The target is bacterial ribosome-binding factor A.

Target sequence: MKERRFQRLVETVRAEVEDILRTGIADPRLGFITITRVKLSPDATHAFIFYSTLGTDDERRQSQDAVESAKGYARRLLAERMSLRTVPELHFIHDTSIEEGEEVLRIMRNLGRNDG

Starting nanobody, numbered sequentially like the target: QVQLQESGGGLVQAGGSLRLSCAASGNISSFYPMGWYRQAPGKEREFVAAINSFGITRYADSVKGRFTISRDNAKNTVYLQMNSLKPEDTAVYYCASAGLHYWGQGTQVTVSS

Predicted starting complex, target first:
Amino acid sequence: MKERRFQRLVETVRAEVEDILRTGIADPRLGFITITRVKLSPDATHAFIFYSTLGTDDERRQSQDAVESAKGYARRLLAERMSLRTVPELHFIHDTSIEEGEEVLRIMRNLGRNDG
Amino acid sequence: QVQLQESGGGLVQAGGSLRLSCAASGNISSFYPMGWYRQAPGKEREFVAAINSFGITRYADSVKGRFTISRDNAKNTVYLQMNSLKPEDTAVYYCASAGLHYWGQGTQVTVSS
């Protein structure tokens, strides 16, 4: 995939997921989520959606649970909006300043072994 | 880029009131939730209040009924009205946005007995 097309795809996925979480799903626990960044796997089959929340510890945990419960539906809405032949699998990662790089690497290791 | 600037802190007697302001530069206050956290000396930072782009609010149990968060999108500003202040409300109050990725420098609130 050409680099310019790849970056446009990343930007589009970010914008659509932001809108889906903000307005497309009727769950008030999602109203305090902010998407901080998005990364795609090189083949664009996995999207890593980093997010942060505001609230008490319990409210932040409830928001994280709501995100996990919504990801299948969010992926279906994304597919409808983007008309892609292949819609990336969505991975929602709670964005902490220290752990984000390690979390992406851990998920990629679990999804696809490099050479078995 | 987002910059957050708090104001309105000070010294107040117990039972008094203060209004904190957080002015945001950039467009973040219109689309992202914003809120307040506080930290007293020797204690962990704790959540106080947040408001989202739809005007829905969250409050810590310790401040419910006494504090009110609001926003003025025309001024790109979020407010915390603090009534019936207690000595245990003494802390540095921080404005936060984009979850916890943007913080102000903090404003001191001191409630004397």
């Amino acid at each position: 995939m050409k680099e310019r097309r790849f970056q446009r795809l990343v930007e589009t996925v970010r914008a659509e997921v932001e809108d889906i979480l903000r307005t497309g799903i009727a769950d008030p626990r999602l109203g305090f989520i902010t998407i901080t960044r998005v990364k795609l796997s090189p083949d664009a089959t996995h999207a890593f959606i980093f997010y942060s929340t505001l609230g008490t510890d319990d409210e932040r945990r409830q928001s994280q649970d709501a995100v996990e419960s919504a990801k299948g539906y969010a992926r279906r809405l994304l597919a409808e909006r983007m008309s892609l032949r292949t819609v990336p699998e969505l991975h929602f990662i709670h964005d902490t300043s220290i752990e984000e790089g390690e979390e992406v690497l851990r998920i990629m290791r679990n999804l696809g072994r490099n050479d078995g | 880029q987002v910059q957050l600037q708090e104001s309105g802190g000070g010294l107040v007697q117990a039972g008094g009131s203060l209004r904190l302001s957080c002015a945001a530069s950039g467009n973040i206050s219109s689309f992202y939730p914003m809120g307040w956290y506080r930290q007293a000396p020797g204690k962990e930072r704790e959540f106080v209040a947040a408001i989202n782009s739809f005007g829905i609010t969250r409050y810590a149990d310790s401040v419910k009924g006494r504090f009110t968060i609001s926003r003025d999108n025309a001024k790109n500003t979020v407010y915390l009205q603090m009534n019936s202040l207690k000595p245990e409300d003494t802390a540095v109050y921080y404005c936060a946005s984009a979850g916890l990725h943007y913080w102000g420098q903090g404003t001191q609130v001191t409630v004397s007995s």

All structures and binding effects here are computed rather than measured, however plausible they look.

What happens when the nanobody takes I to T at position 28 and P to V at position 33?

Prediction: Computed binding goes up, and this candidate becomes the working design. Position 28 has no stable contact either way. In CDR1, P33 lay against target F32, while V33 reaches both F32 and L54. Fuller coverage of this hydrophobic pair may explain the gain, though neither mutation is tested alone.

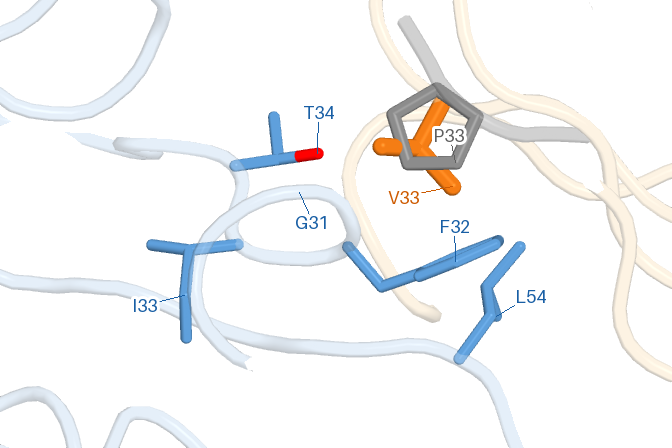
P to V at position 33 near target F32 and L54, with the old side chain gray, the new one orange and target residues blue. The close-ups each come from a single predicted structure, whose polar contacts are dashed; the text counts only contacts that most of the models share.

How does the nanobody fare with G to N at position 35, I to V at 51, Y to N at 59 and A to Q at 98?

Prediction: Computed binding drops sharply, and no reliable placement emerges. Binder G35 lay just beside target L54, while A98 touched target T34 and made a backbone hydrogen bond to target S52. Larger side chains may crowd these spots.

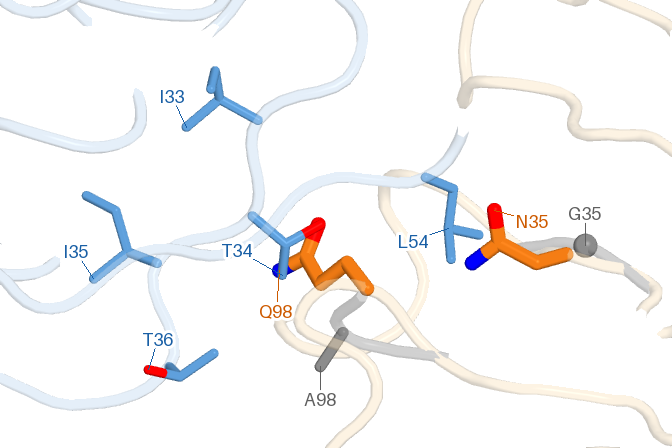
A to Q at 98 and G to N at 35, overlaid on the earlier pose near target T34 and L54.

What follows from S to D at position 29 and Y to H at position 32?

Prediction: Computed binding is essentially unchanged, so the working design stays. Position 29 makes no lasting contact. Binder H32 keeps the tyrosine's contact with target R22 and adds a hydrogen bond to the target's G31 backbone, without evident benefit.

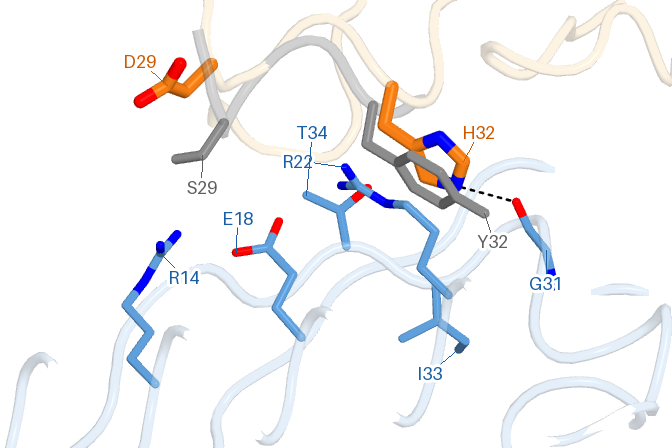
Y to H at 32 and S to D at 29, near target R22 and G31.

What about S to R at position 29 with G to E at position 35?

Prediction: This is a much poorer predicted binder, with no dependable pose. Binder S29 had no steady contact to lose, so suspicion falls on the glutamate, which would put bulk and charge beside hydrophobic target L54.

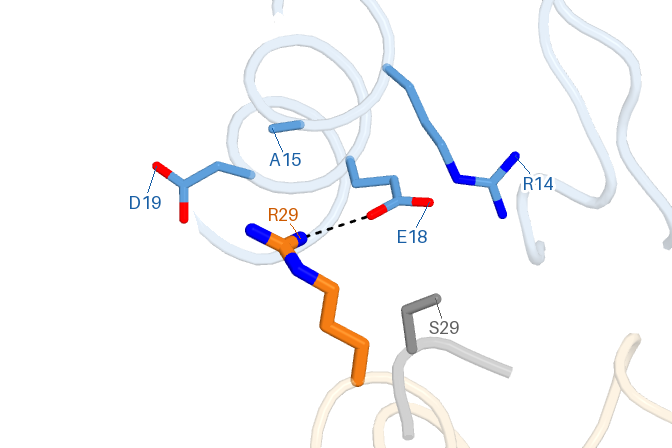
S to R at 29, near target R14, E18 and D19.

What comes of F to G at position 54, I to S at 56, A to G at 98 and G to L at 99?

Prediction: The set is predicted to strengthen binding and is carried forward. In CDR2, binder F54 only grazed the target, and S56 still touches target F32. In CDR3, G98 keeps the backbone hydrogen bond to target S52, while L99 takes over the contact with target T34. Leucine may cover that threonine's methyl group better than A98 did, but the four mutations share the credit.

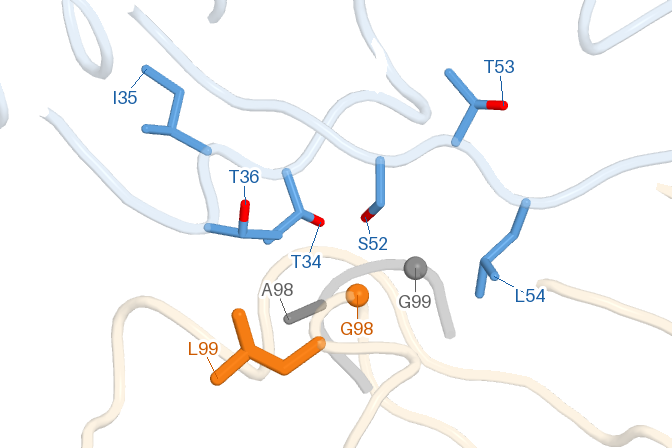
A to G at 98 and G to L at 99, near target T34 and S52.

How do G to L at position 35 and L to R at position 100 affect the nanobody?

Prediction: Computed binding falls steeply, leaving the pose uncertain. Binder L100 had rested against target S52, and G35 beside target L54. Leucine would suit L54 chemically, so size may be the trouble at 35, although the arginine could also be responsible.

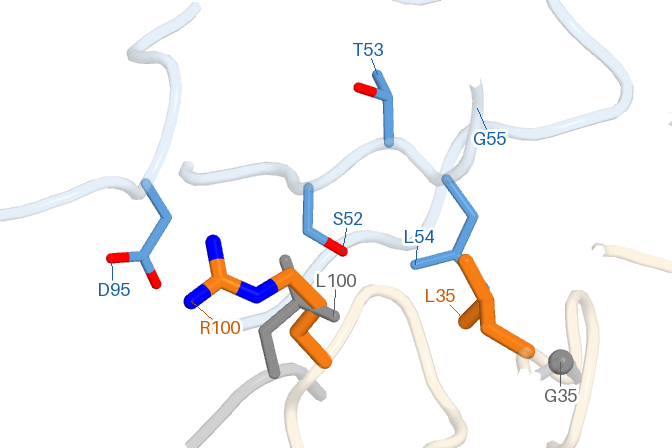
L to R at 100 and G to L at 35, overlaid on the earlier pose near target S52 and L54.

What is the effect of Y to R at position 32 and R to K at position 58?

Prediction: The pair is predicted to weaken binding greatly. Binder R32 puts a positive charge near target R22, probably causing repulsion. In CDR2, R58 touched target F32 and E59 and hydrogen-bonded to S63 and the L54 backbone. Lysine forms a salt bridge with E59 but loses the S63 bond, perhaps because it lacks arginine's spread of hydrogen-bond donors.

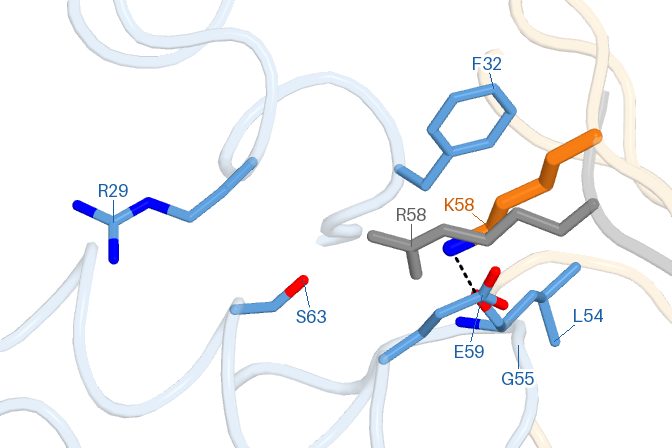
R to K at 58, near target F32, L54, E59 and S63.

What if the nanobody carries A to V at position 50 and N to G at position 52?

Prediction: Computed binding goes far down. Binder V50 still meets target F32 and L54, but G52 loses the asparagine's hydrogen bond to the target's G31 backbone. The pose shifts, and framework Y37 and F47 leave target L54. Added bulk or the missing anchor could be the cause.

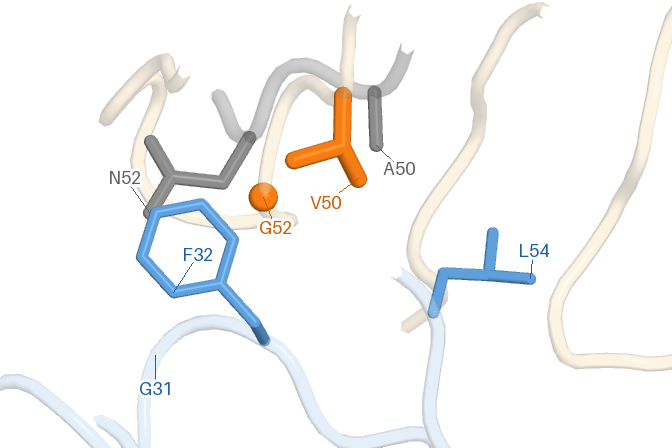
A to V at 50 and N to G at 52, near target G31, F32 and L54.

How does a candidate with Y to Q at position 32 and G to F at position 35 compare?

Prediction: It is a far poorer predicted binder and cannot be placed reliably. The tyrosine had touched target R22 and G31, and a phenyl ring at 35 probably finds no room beside target L54.

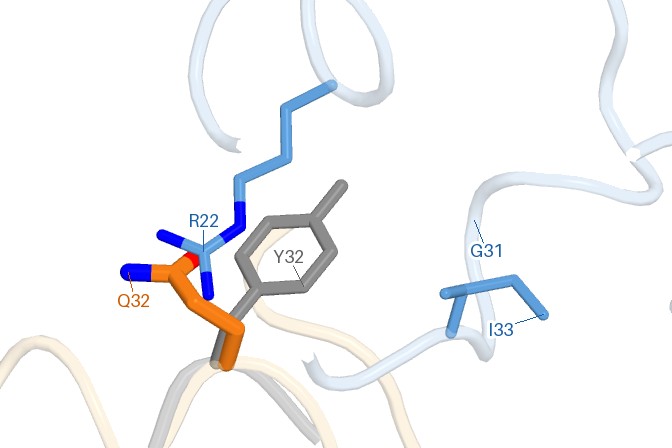
Y to Q at 32, overlaid on the earlier pose near target R22 and G31.

What do M to I at position 34 and A to W at position 50 do?

Prediction: Computed binding declines heavily, with no trustworthy pose. Binder M34 only brushed target L54, whereas A50 sat against both F32 and L54. Tryptophan is plausibly too large for the space alanine filled.

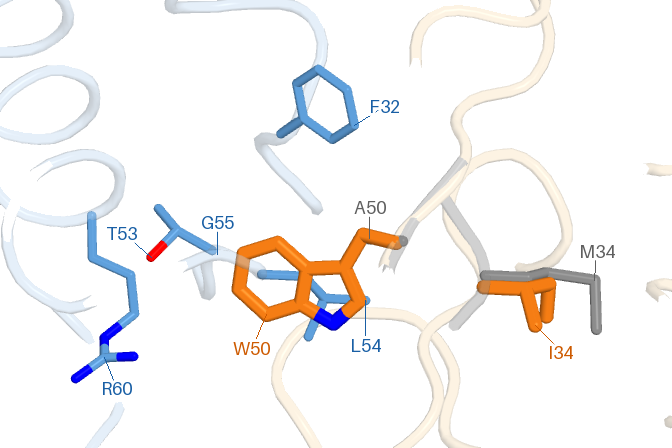
A to W at 50 and M to I at 34, overlaid on the earlier pose near target F32 and L54.

What results from Y to L at position 32, N to M at 52, S to N at 97 and G to L at 98?

Prediction: These mutations are predicted to weaken binding severely, and the pose is unresolved. Methionine cannot reproduce the asparagine's hydrogen bond to target G31, and leucine at 98 may obstruct the backbone's approach to target S52.

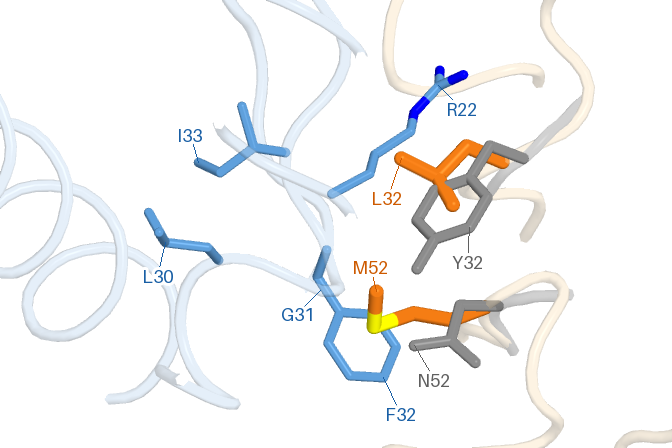
Y to L at 32 and N to M at 52, overlaid on the earlier pose near target R22, G31 and F32.

Where do S to D at position 29, R to A at 58, G to A at 98 and L to G at 99 lead?

Prediction: Computed binding goes down a long way. Binder A58 still touches target F32 but loses E59 and both of arginine's hydrogen bonds, while G99 only skims target T34. These losses are likelier causes than D29 or A98, both tolerated earlier.

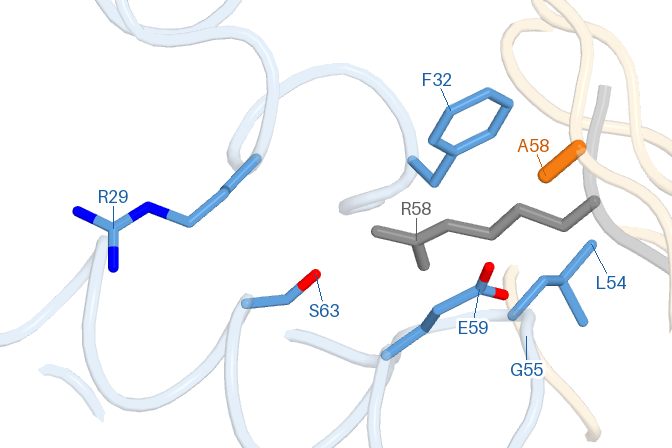
R to A at 58, near target F32, L54, E59 and S63.

How does the nanobody respond to Y to N at position 32, V to N at 33, R to L at 58 and Y to K at 59?

Prediction: It becomes a much poorer predicted binder with no settled pose. Binder N33 would bring a polar group against target F32 and L54, and L58 cannot supply arginine's hydrogen bonds. Either could matter.

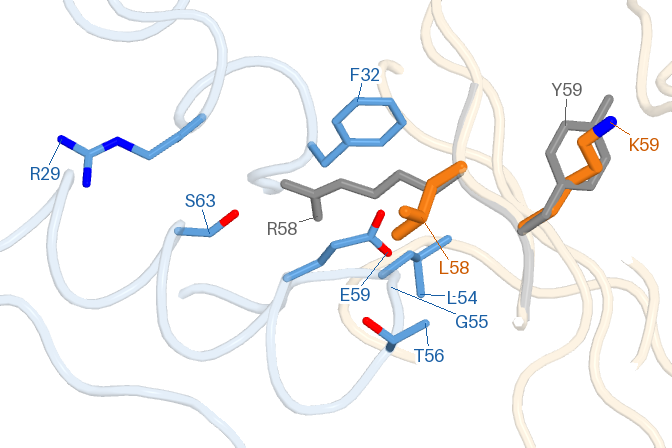
R to L at 58 and Y to K at 59, overlaid on the earlier pose near target F32, T56 and E59.

What happens with Y to F at position 32, M to L at 34, Y to R at 59 and G to I at 98?

Prediction: Computed binding falls sharply, and placement is unreliable. The first two mutations are conservative, and binder Y59 had only slight contact with target T56. Branched isoleucine at 98, where the backbone bonded to target S52, is a reasonable suspect.

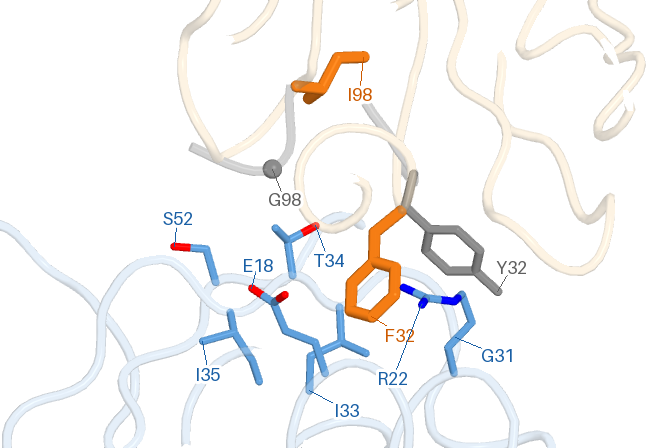
Y to F at 32 and G to I at 98, near target R22, G31 and S52.

What about R to F at position 58 with G to T at position 98?

Prediction: This pair is predicted to weaken binding greatly, yielding no credible pose. Phenylalanine might suit target F32 but cannot hydrogen-bond to S63 or the L54 backbone, and threonine may crowd the approach to target S52.

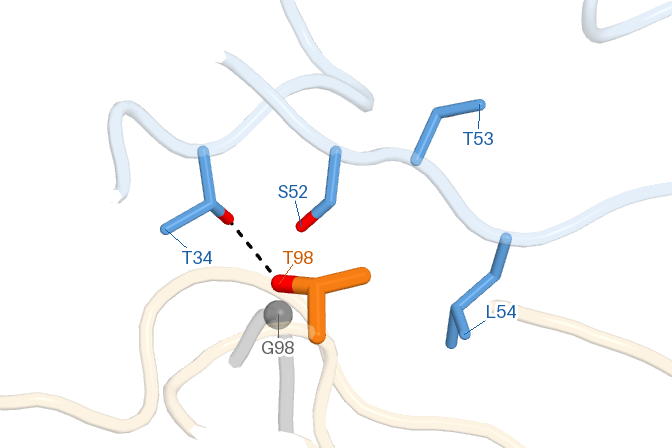
G to T at 98, near target T34, S52 and L54.

What follows from S to T at position 29 and L to T at position 100?

Prediction: Computed binding goes up, making this the working design. Binder T29 lightly touches target R14 and E18 instead of R22, and T100 gives up the contact with target S52. Elsewhere, binder F31 settles against target E18 and R22 as Y32 leaves R22, and V33 gains a backbone hydrogen bond to target T34. The mutated residues' own contacts do not explain the gain, which may come from this CDR1 rearrangement.

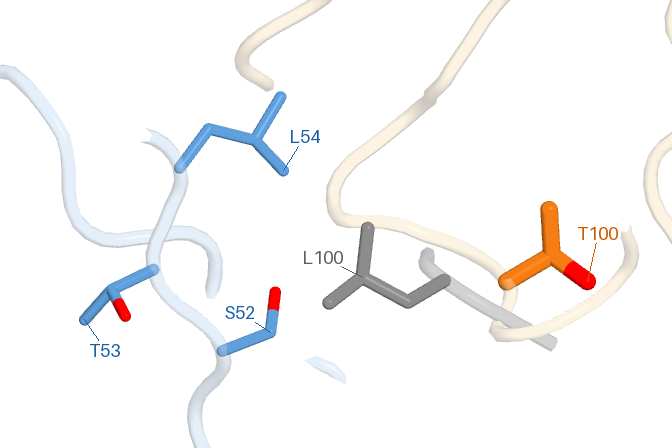
L to T at 100, near target S52, T53 and L54.

How do Y to F at position 32, G to M at 35, S to N at 97 and L to H at 99 fare?

Prediction: The candidate is a far poorer predicted binder whose pose remains uncertain. Binder M35 again adds bulk beside target L54, and the more polar H99 replaces the leucine that covered target T34. Their effects cannot be separated.

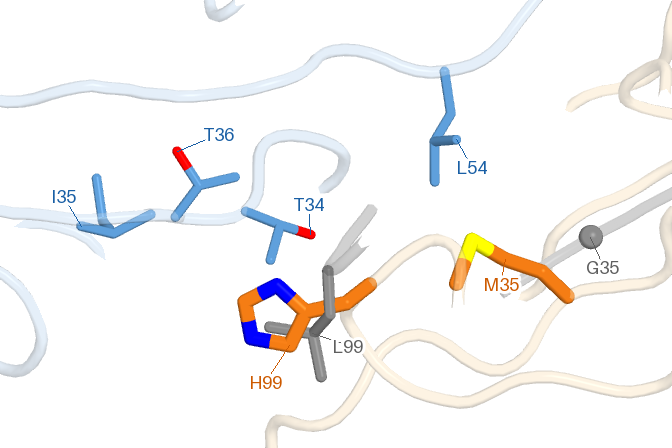
L to H at 99 and G to M at 35, near target T34 and L54.

What is the effect of Y to Q at position 32 and R to L at position 58?

Prediction: Computed binding drops steeply. Binder Y32 had only grazed target T34, and Q32 makes no stable contact. Binder L58 still touches target F32 and E59 but loses both hydrogen bonds, suggesting that nonpolar contact alone is insufficient here. The V33 backbone bond to target T34 also disappears.

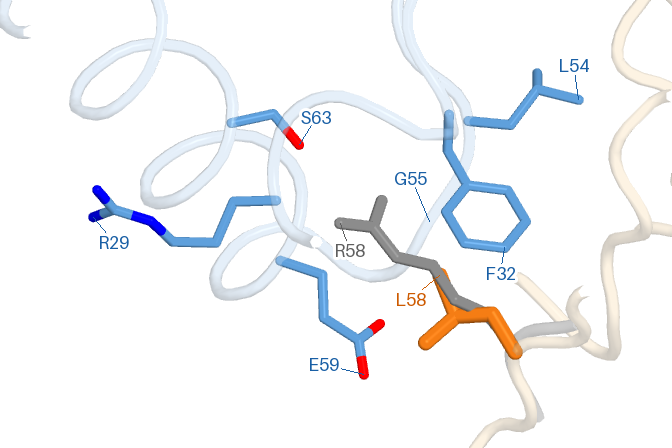
R to L at 58, near target F32, L54, E59 and S63.

The best design overall, a far better predicted binder than the start, carries the retained mutations at positions 28, 29, 33, 54, 56, 98, 99 and 100: QVQLQESGGGLVQAGGSLRLSCAASGNTTSFYVMGWYRQAPGKEREFVAAINSGGSTRYADSVKGRFTISRDNAKNTVYLQMNSLKPEDTAVYYCASGLTHYWGQGTQVTVSS

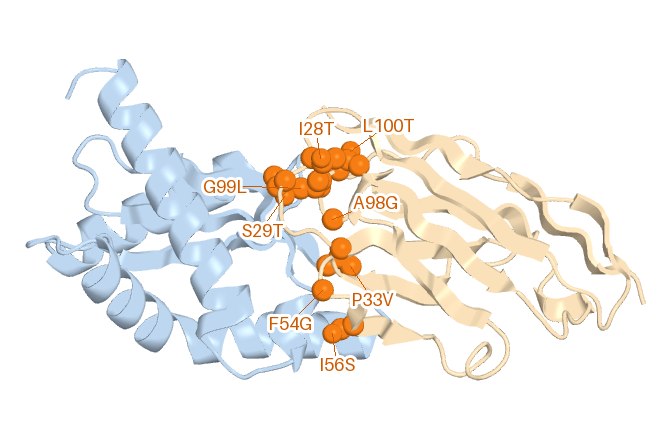
The final complex, with the target pale blue, the binder pale orange and side chains that differ from the start as orange spheres.

The predictions favor covering target F32 and L54 with compact hydrophobic side chains, binder V33 and A50. Around them, they favor R58 hydrogen-bonding to target S63 and the L54 backbone, N52 bonding to the target's G31 backbone, and backbone bonds from binder V33 and G98 to target T34 and S52. Nonpolar L99 covers target T34, aromatic F31 lies against target E18 and R22, and framework Y37 and F47 meet the target's G55 and T56 loop.

The predictions argue against replacing binder G35, N52 or R58, enlarging A50, going beyond alanine at 98, or placing a positive charge at 32 near target R22. Because every candidate combines mutations, each of these preferences remains an inference.